# Tuning a nanobody against a tail assembly chaperone

The target is a tail assembly chaperone from Alphaproteobacteria.

Target sequence: MTKEQVTQVATDEFDLTELDAADEDVMVVKRNDGTETGWKWTFAGPGHPKTIEQSNRLARERLRREKEQEQAQVNGKKWKAPDETPNEVLERNVRLVVERLLGWSPIKMNGQDHPFSPENAKALLTDRRKGTLLIQSLEFLGDDAAFTQRSENS

Starting nanobody (numbered sequentially along the chain): QVQLQESGGGLVQAGGSLRLSCAASGNGFRLYIMGWYRQAPGKERELVASIKSLGDTKYADSVKGRFTISRDNAKNTVYLQMNSLKPEDTAVYYCAARNVARLGYRRSGGDAADYWGQGTQVTVSS

Folding the sequences together gives this model.
Amino acid sequence: MTKEQVTQVATDEFDLTELDAADEDVMVVKRNDGTETGWKWTFAGPGHPKTIEQSNRLARERLRREKEQEQAQVNGKKWKAPDETPNEVLERNVRLVVERLLGWSPIKMNGQDHPFSPENAKALLTDRRKGTLLIQSLEFLGDDAAFTQRSENS
Amino acid sequence: QVQLQESGGGLVQAGGSLRLSCAASGNGFRLYIMGWYRQAPGKERELVASIKSLGDTKYADSVKGRFTISRDNAKNTVYLQMNSLKPEDTAVYYCAARNVARLGYRRSGGDAADYWGQGTQVTVSS
């Protein structure tokens, strides 16, 4: 939709889909120094089924944890979060990203095309030598307050 | 768990400068968005500035151009350089941290962060 079409729609022709949350959001991958690389990752946006499924799973896990905390208090015990190894934390965080990652723009690795696949994404995000990929992806996805302005952040 | 300790507050004359520091203890500093909040007497706590691990910043409109947030991931420290201070900047300043893995689903009350420091007083005299 051109800027002129958006302007005309805003003045005279309201369409209910203007209330829709964005289906996809694009992250531009940054280097360690914060400069942009031109490589683009497409994530499931706030209205996307994958995001809704993730949100529901996280909500169920939170409720289960709250019940465990309540039961420990009733039994006079101190509740403790489950112990996780560093690798288990990494796997959990990588899952958060991969669940919402839909694809990426063309890129090369070692001079060869590196196409998007869930397997390739998991490998890159698990690679501790490329730790900035996971961190910036989590920062992007966790910025849902900015996504609250989702359809309106233009 | 992360513990946050502020320093650098104090009394300063209008037009002056202060630099706040916040030392974070605990693991995984790079996994947190760091921020400074302030609360003046009788007012609600407000975001002053925040900084992501790779350096992206946000500022309240009232402090843009005067305050600069920065972070040193190697030292687990975040800073707030406050220049051209005004009496209305008088407040308790709090360091705050938000885990980036907490994907956009929950905040309690007015809290936008997972961990808070104890606060440091900044008083700007006319």

All structures and outcomes here are computed predictions, not measurements.

## 1. A101L and R107P

Problem: What's the likely effect of A101L and R107P in the nanobody's CDR3?

Solution: Likely a gain in binding, making this the current lead. A101 only grazes the target, whereas L101 forms a backbone hydrogen bond to target N93. The nanobody repositions, its V100 gaining target I135 and its L103 losing target L141. Position 107 makes no lasting contact either way, but neither mutation is tested alone.

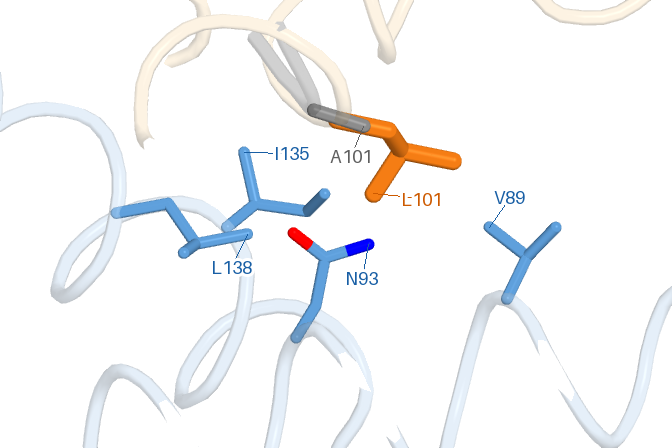
A101L near target V89, N93, I135 and L138, with the old side chain gray, the new one orange and target residues blue. Throughout, dashed lines are the polar contacts of just the one model drawn; a bond that most other predictions lack is treated as absent in the text.

## 2. K52Q, V100N and S108H

Problem: Would K52Q in CDR2, with V100N and S108H in CDR3, be a step backward?

Solution: Yes, predicted binding worsens sharply. In the lead, K52 forms a salt bridge with target D143, V100 rests against target I135, L138 and E139, and S108 has no stable partner. The mutant cannot be placed reliably, so blaming the lost charge or hydrophobic contact is only an inference.

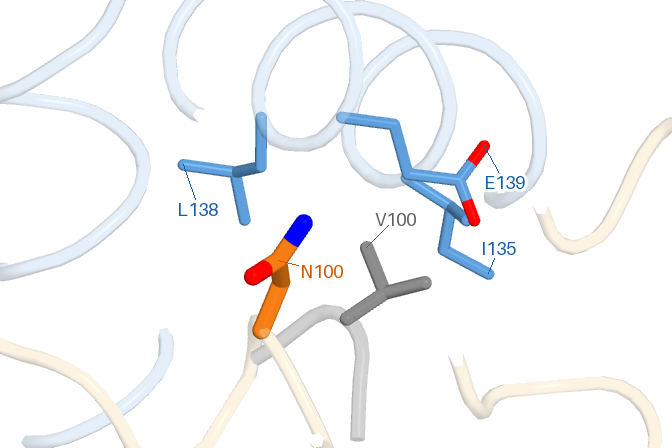
V100N with target I135, L138 and E139.

## 3. L31T

Problem: After L31T in CDR1, does the nanobody bind more or less avidly?

Solution: More avidly, the prediction suggests, and T31 is carried forward. Both leucine and the smaller, more polar threonine lean on target I135, so the contacts leave the gain unexplained.

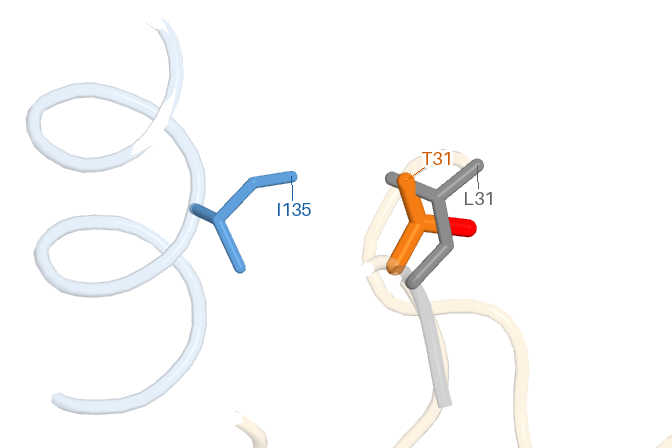
L31T beside target I135.

## 4. V100L

Problem: Where does V100L in CDR3 land relative to the current lead?

Solution: Far below it in predicted binding. Leucine keeps target L138 and E139 but loses I135. Nanobody T31 and L101 also lose I135, and nanobody I33 loses E139. The longer side chain probably pries its neighbours off this target helix.

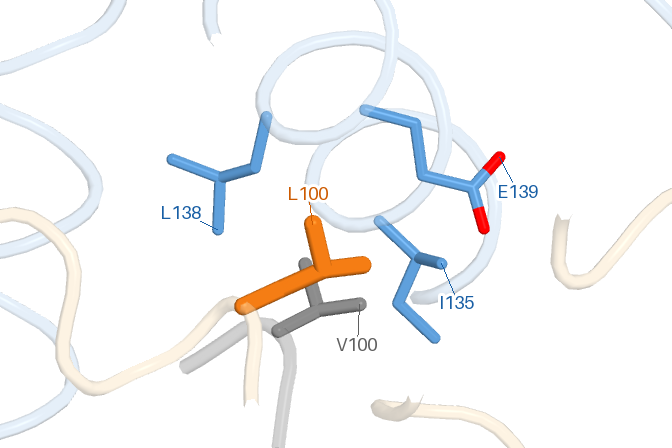
V100L with target I135, L138 and E139.

## 5. L101G, L103D and G104S

Problem: What's the likely effect of L101G, L103D and G104S in CDR3?

Solution: Likely a large loss in binding. Glycine gives up L101's hydrophobic contacts with target V89 and I135 and its hydrogen bond to N93. L103 only brushes target L138, while D103 meets R92 but sits near the like-charged E84. Position 104 stays marginal. Lost packing and repulsion may both contribute.

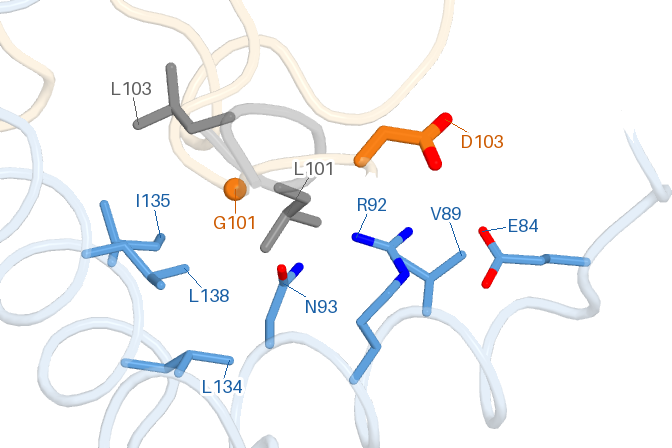
L101G and L103D with target residues including E84, V89, R92 and I135.

## 6. T31R, I33R and A112D

Problem: Would T31R and I33R in CDR1, with A112D in CDR3, set the binder back?

Solution: Yes, binding is predicted to worsen. R31 barely reaches target I135, R33 trades contacts with target E139 and F147 for a salt bridge to D143, and D112 loses alanine's faint touch on F147. The new charge pair apparently cannot repay the lost packing.

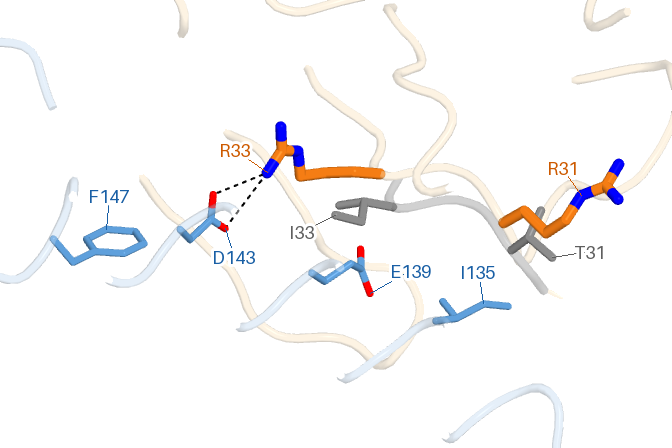
I33R and T31R with target I135, E139, D143 and F147.

## 7. L54F

Problem: Does L54F in CDR2 make the nanobody bind more or less avidly?

Solution: Less avidly, by prediction. Phenylalanine keeps leucine's contacts with target K30, N32 and Q136 and adds R31, T132 and I135. However, the nanobody moves and its L101 loses I135, suggesting that the ring displaces a more useful contact.

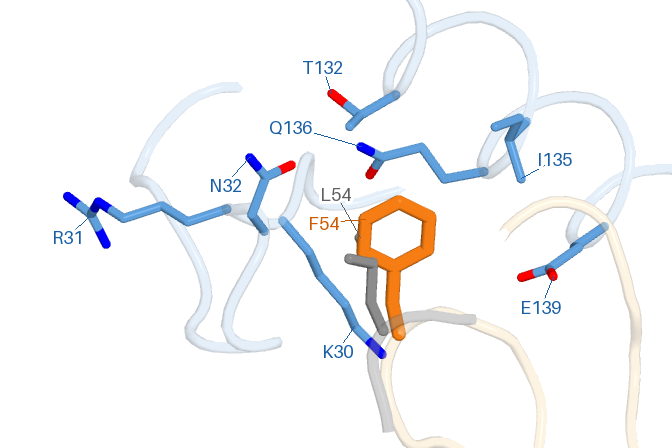
L54F among target residues including K30, N32, I135 and Q136.

## 8. V100Y, G104F and Y105W

Problem: How does a mutant with V100Y, G104F and Y105W in CDR3 compare with the lead?

Solution: Its predicted binding falls far below. Y100 swaps target I135 for G142, F104 reaches target R92 where glycine skimmed L96, and position 105 moves from target R92 to R65. The combined bulk may force a poorer fit.

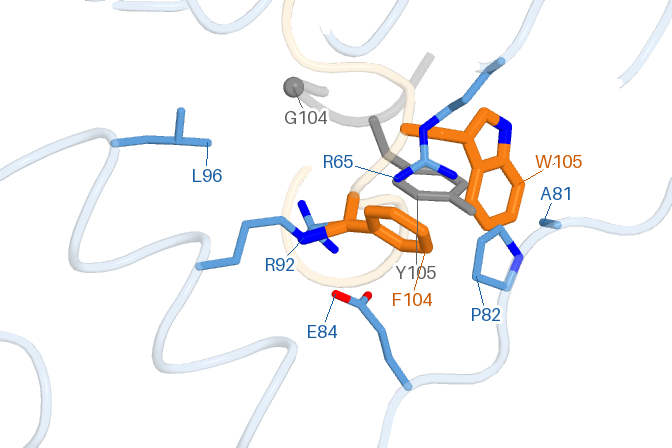
Y105W and G104F with target residues including R65, R92 and L96.

## 9. L101G and G104S

Problem: What should we expect from L101G and G104S, with L103 retained?

Solution: Likely a large loss in binding, even without L103D. G101 makes a backbone hydrogen bond to target R92 but lacks leucine's hold on V89, N93 and I135. S104 only grazes target L58, and nanobody T31 and V100 lose I135. The missing leucine is the natural suspect, though G104S accompanies it both times.

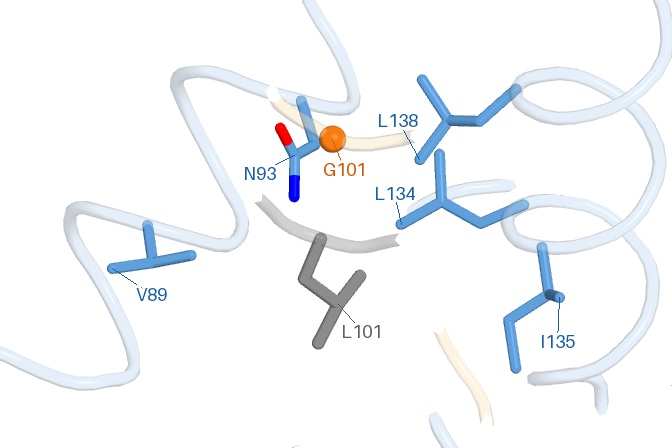
L101G with target V89, N93, L134, I135 and L138.

## 10. L54I

Problem: Would L54I in CDR2 be a step backward?

Solution: Yes, modelled binding weakens. Isoleucine keeps target K30 and Q136 but loses N32 as the nanobody resettles. It matches leucine in size but branches closer to the backbone, so shape probably matters here.

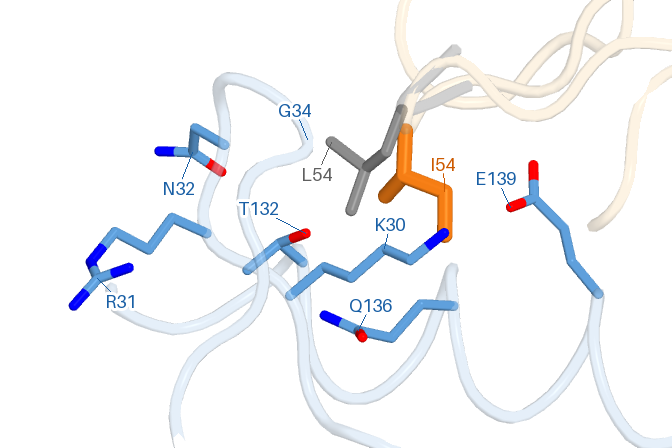
L54I among target residues including K30, N32 and Q136.

## 11. L54D and Y105Q

Problem: After L54D in CDR2 and Y105Q in CDR3, is binding more or less avid?

Solution: Much less avid, the model suggests. D54 gains a salt bridge to target K30 but loses N32 and Q136 and approaches the negatively charged E139, which may repel it. Q105 keeps tyrosine's contact with target R92 and adds a hydrogen bond, while nanobody V100 loses target I135.

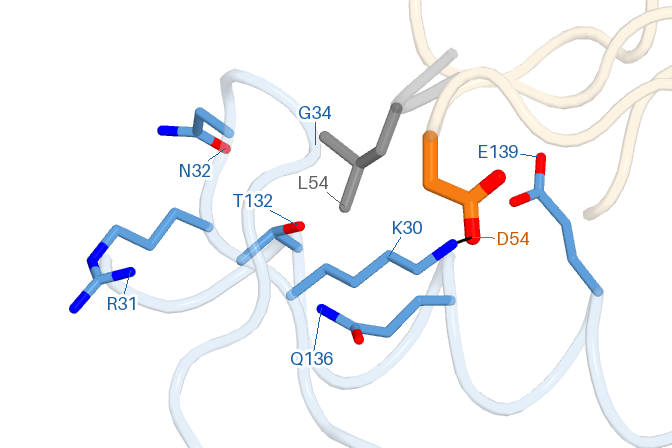
L54D among target residues including K30, N32, Q136 and E139.

## 12. R102L

Problem: Where does R102L in CDR3 land against the lead?

Solution: Above it in predicted binding, so it becomes the current lead. Arginine has no stable partner, whereas leucine nestles against target W79 and P82. Nanobody L103 also settles onto target L96, L138 and L141. Added hydrophobic contact plausibly explains the gain.

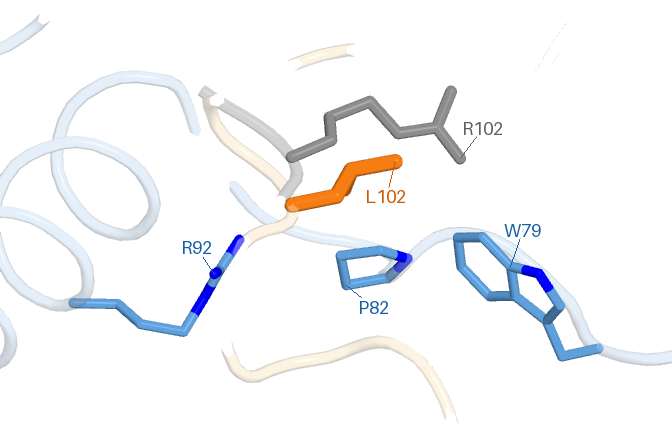
R102L with target W79, P82 and R92.

## 13. S108P, G110D and A113P

Problem: What's the likely effect of S108P, G110D and A113P in CDR3?

Solution: Likely a gain in binding, and all three are kept. Position 108 only brushes target R62, plus T148 as proline, while 110 and 113 stay free. Nanobody Y105 gains hydrogen bonds to target E84 and R92, although V100 loses target I135. The prolines may stiffen the loop helpfully, but no single mutation can take the credit.

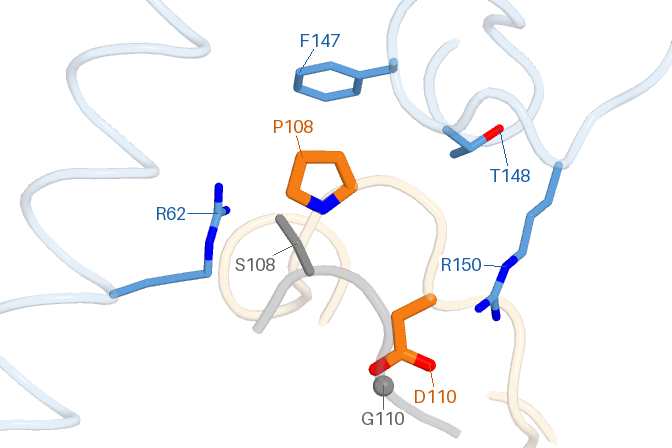
S108P and G110D with target R62, F147, T148 and R150.

## 14. V100L, Y105W and G109Q

Problem: Would V100L, Y105W and G109Q in CDR3 cost the binder ground?

Solution: Yes, predicted binding worsens. L100 keeps target L138 and E139, and 109 stays unengaged. W105 trades hydrogen bonds with target E84 and R92 for a backbone bond to R65. The nanobody shifts onto target F147, breaking its K52 salt bridge to D143 and its S53 hydrogen bond to E139. V100L, already costly alone, may be responsible.

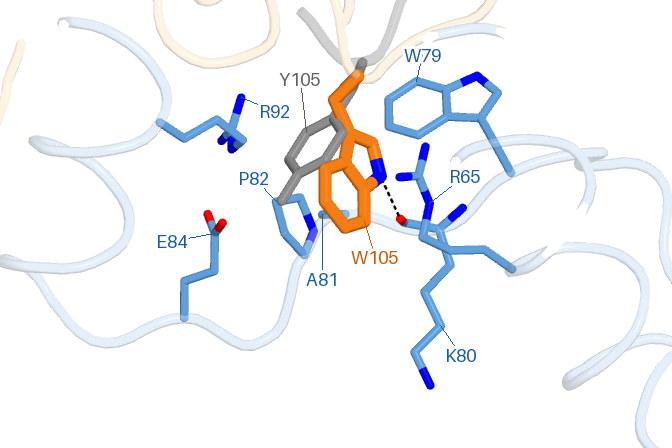
Y105W with target residues including R65, P82, E84 and R92.

## 15. Y105L

Problem: With Y105L in CDR3, does the nanobody bind more or less avidly?

Solution: Apparently neither; predicted binding looks about unchanged, and Y105 stays. Leucine forfeits the hydrogen bonds to target E84 and R92 but still lies against R65 and R92. New contacts with target A81 and P82 and a backbone bond to R65 may compensate.

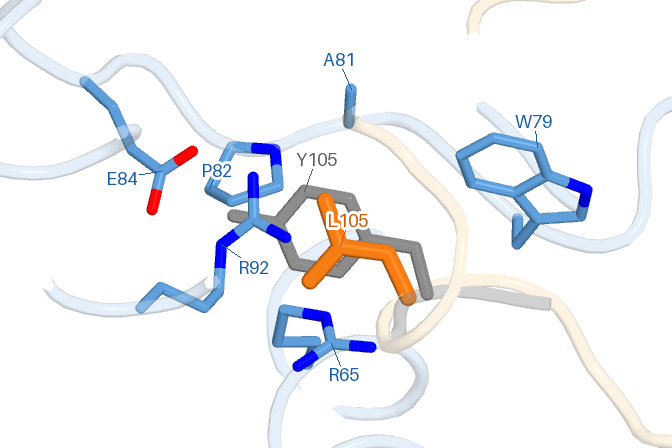
Y105L with target residues including R65, A81, P82, E84 and R92.

## 16. L103R

Problem: Where does L103R in CDR3 stand relative to the lead?

Solution: Far below it in predicted binding. Leucine sits against target L138 and G142, while arginine ends up at V89. Nanobody L101 loses its backbone bonds to target R92 and N93, and Y105 its bond to E84. A charge seems ill suited to leucine's nonpolar spot.

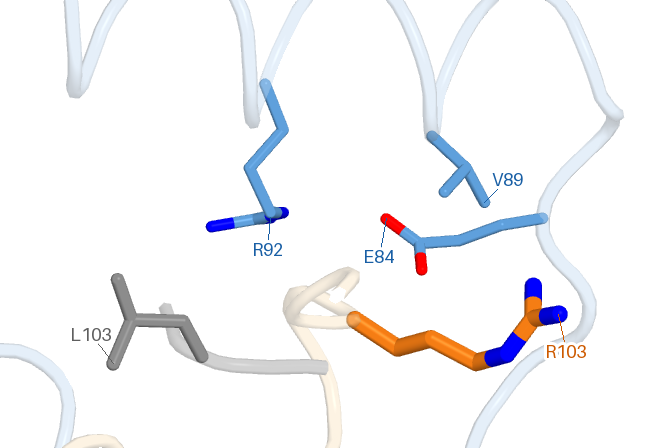
L103R with target E84, V89 and R92.

## 17. T31S

Problem: What's the likely effect of T31S in CDR1?

Solution: Likely no real change in binding, and T31 stays. Without threonine's methyl group, serine only skims target I135, suggesting this contact contributes little.

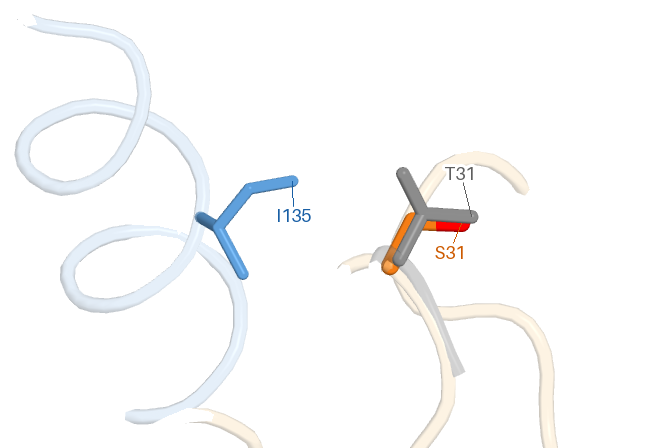
T31S beside target I135.

## What this target wants

Mutant 13 is the best design, carrying L31T, A101L, R102L, R107P, S108P, G110D and A113P. It has a confidently modelled interface and far better predicted binding than the start.

Final sequence: QVQLQESGGGLVQAGGSLRLSCAASGNGFRTYIMGWYRQAPGKERELVASIKSLGDTKYADSVKGRFTISRDNAKNTVYLQMNSLKPEDTAVYYCAARNVLLLGYRPPGDDAPDYWGQGTQVTVSS

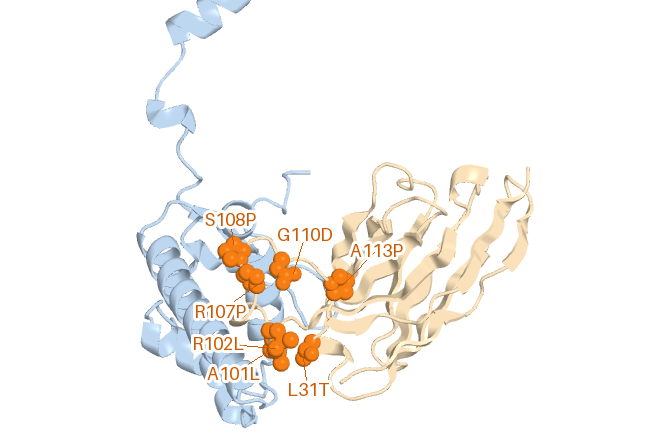
The final complex, with the target pale blue, the nanobody pale orange and side chains that differ from the start as orange spheres.

The predictions favor a hydrophobic CDR3 against the target's helices: compact V100 on L138 and E139, L101 on V89 and I135, and L103 on L138 and G142. Leucine beats arginine at nanobody position 102, while tyrosine or leucine serves at 105, against target R65 and R92. They also favor the proline-rich loop, though only as combined mutations.

Elsewhere, they favor threonine or serine at nanobody position 31 and leucine at 54, between the target's K30–N32 loop and Q136. The best design retains polar anchors from nanobody K52, S53 and D56 to target D143, E139 and K30, respectively.

They disfavor extra bulk at nanobody positions 54 and 100, isoleucine at 54, charge at 103, and combinations that strip L101 of its side chain. New contacts or salt bridges appear to be a poor bargain when they displace existing packing.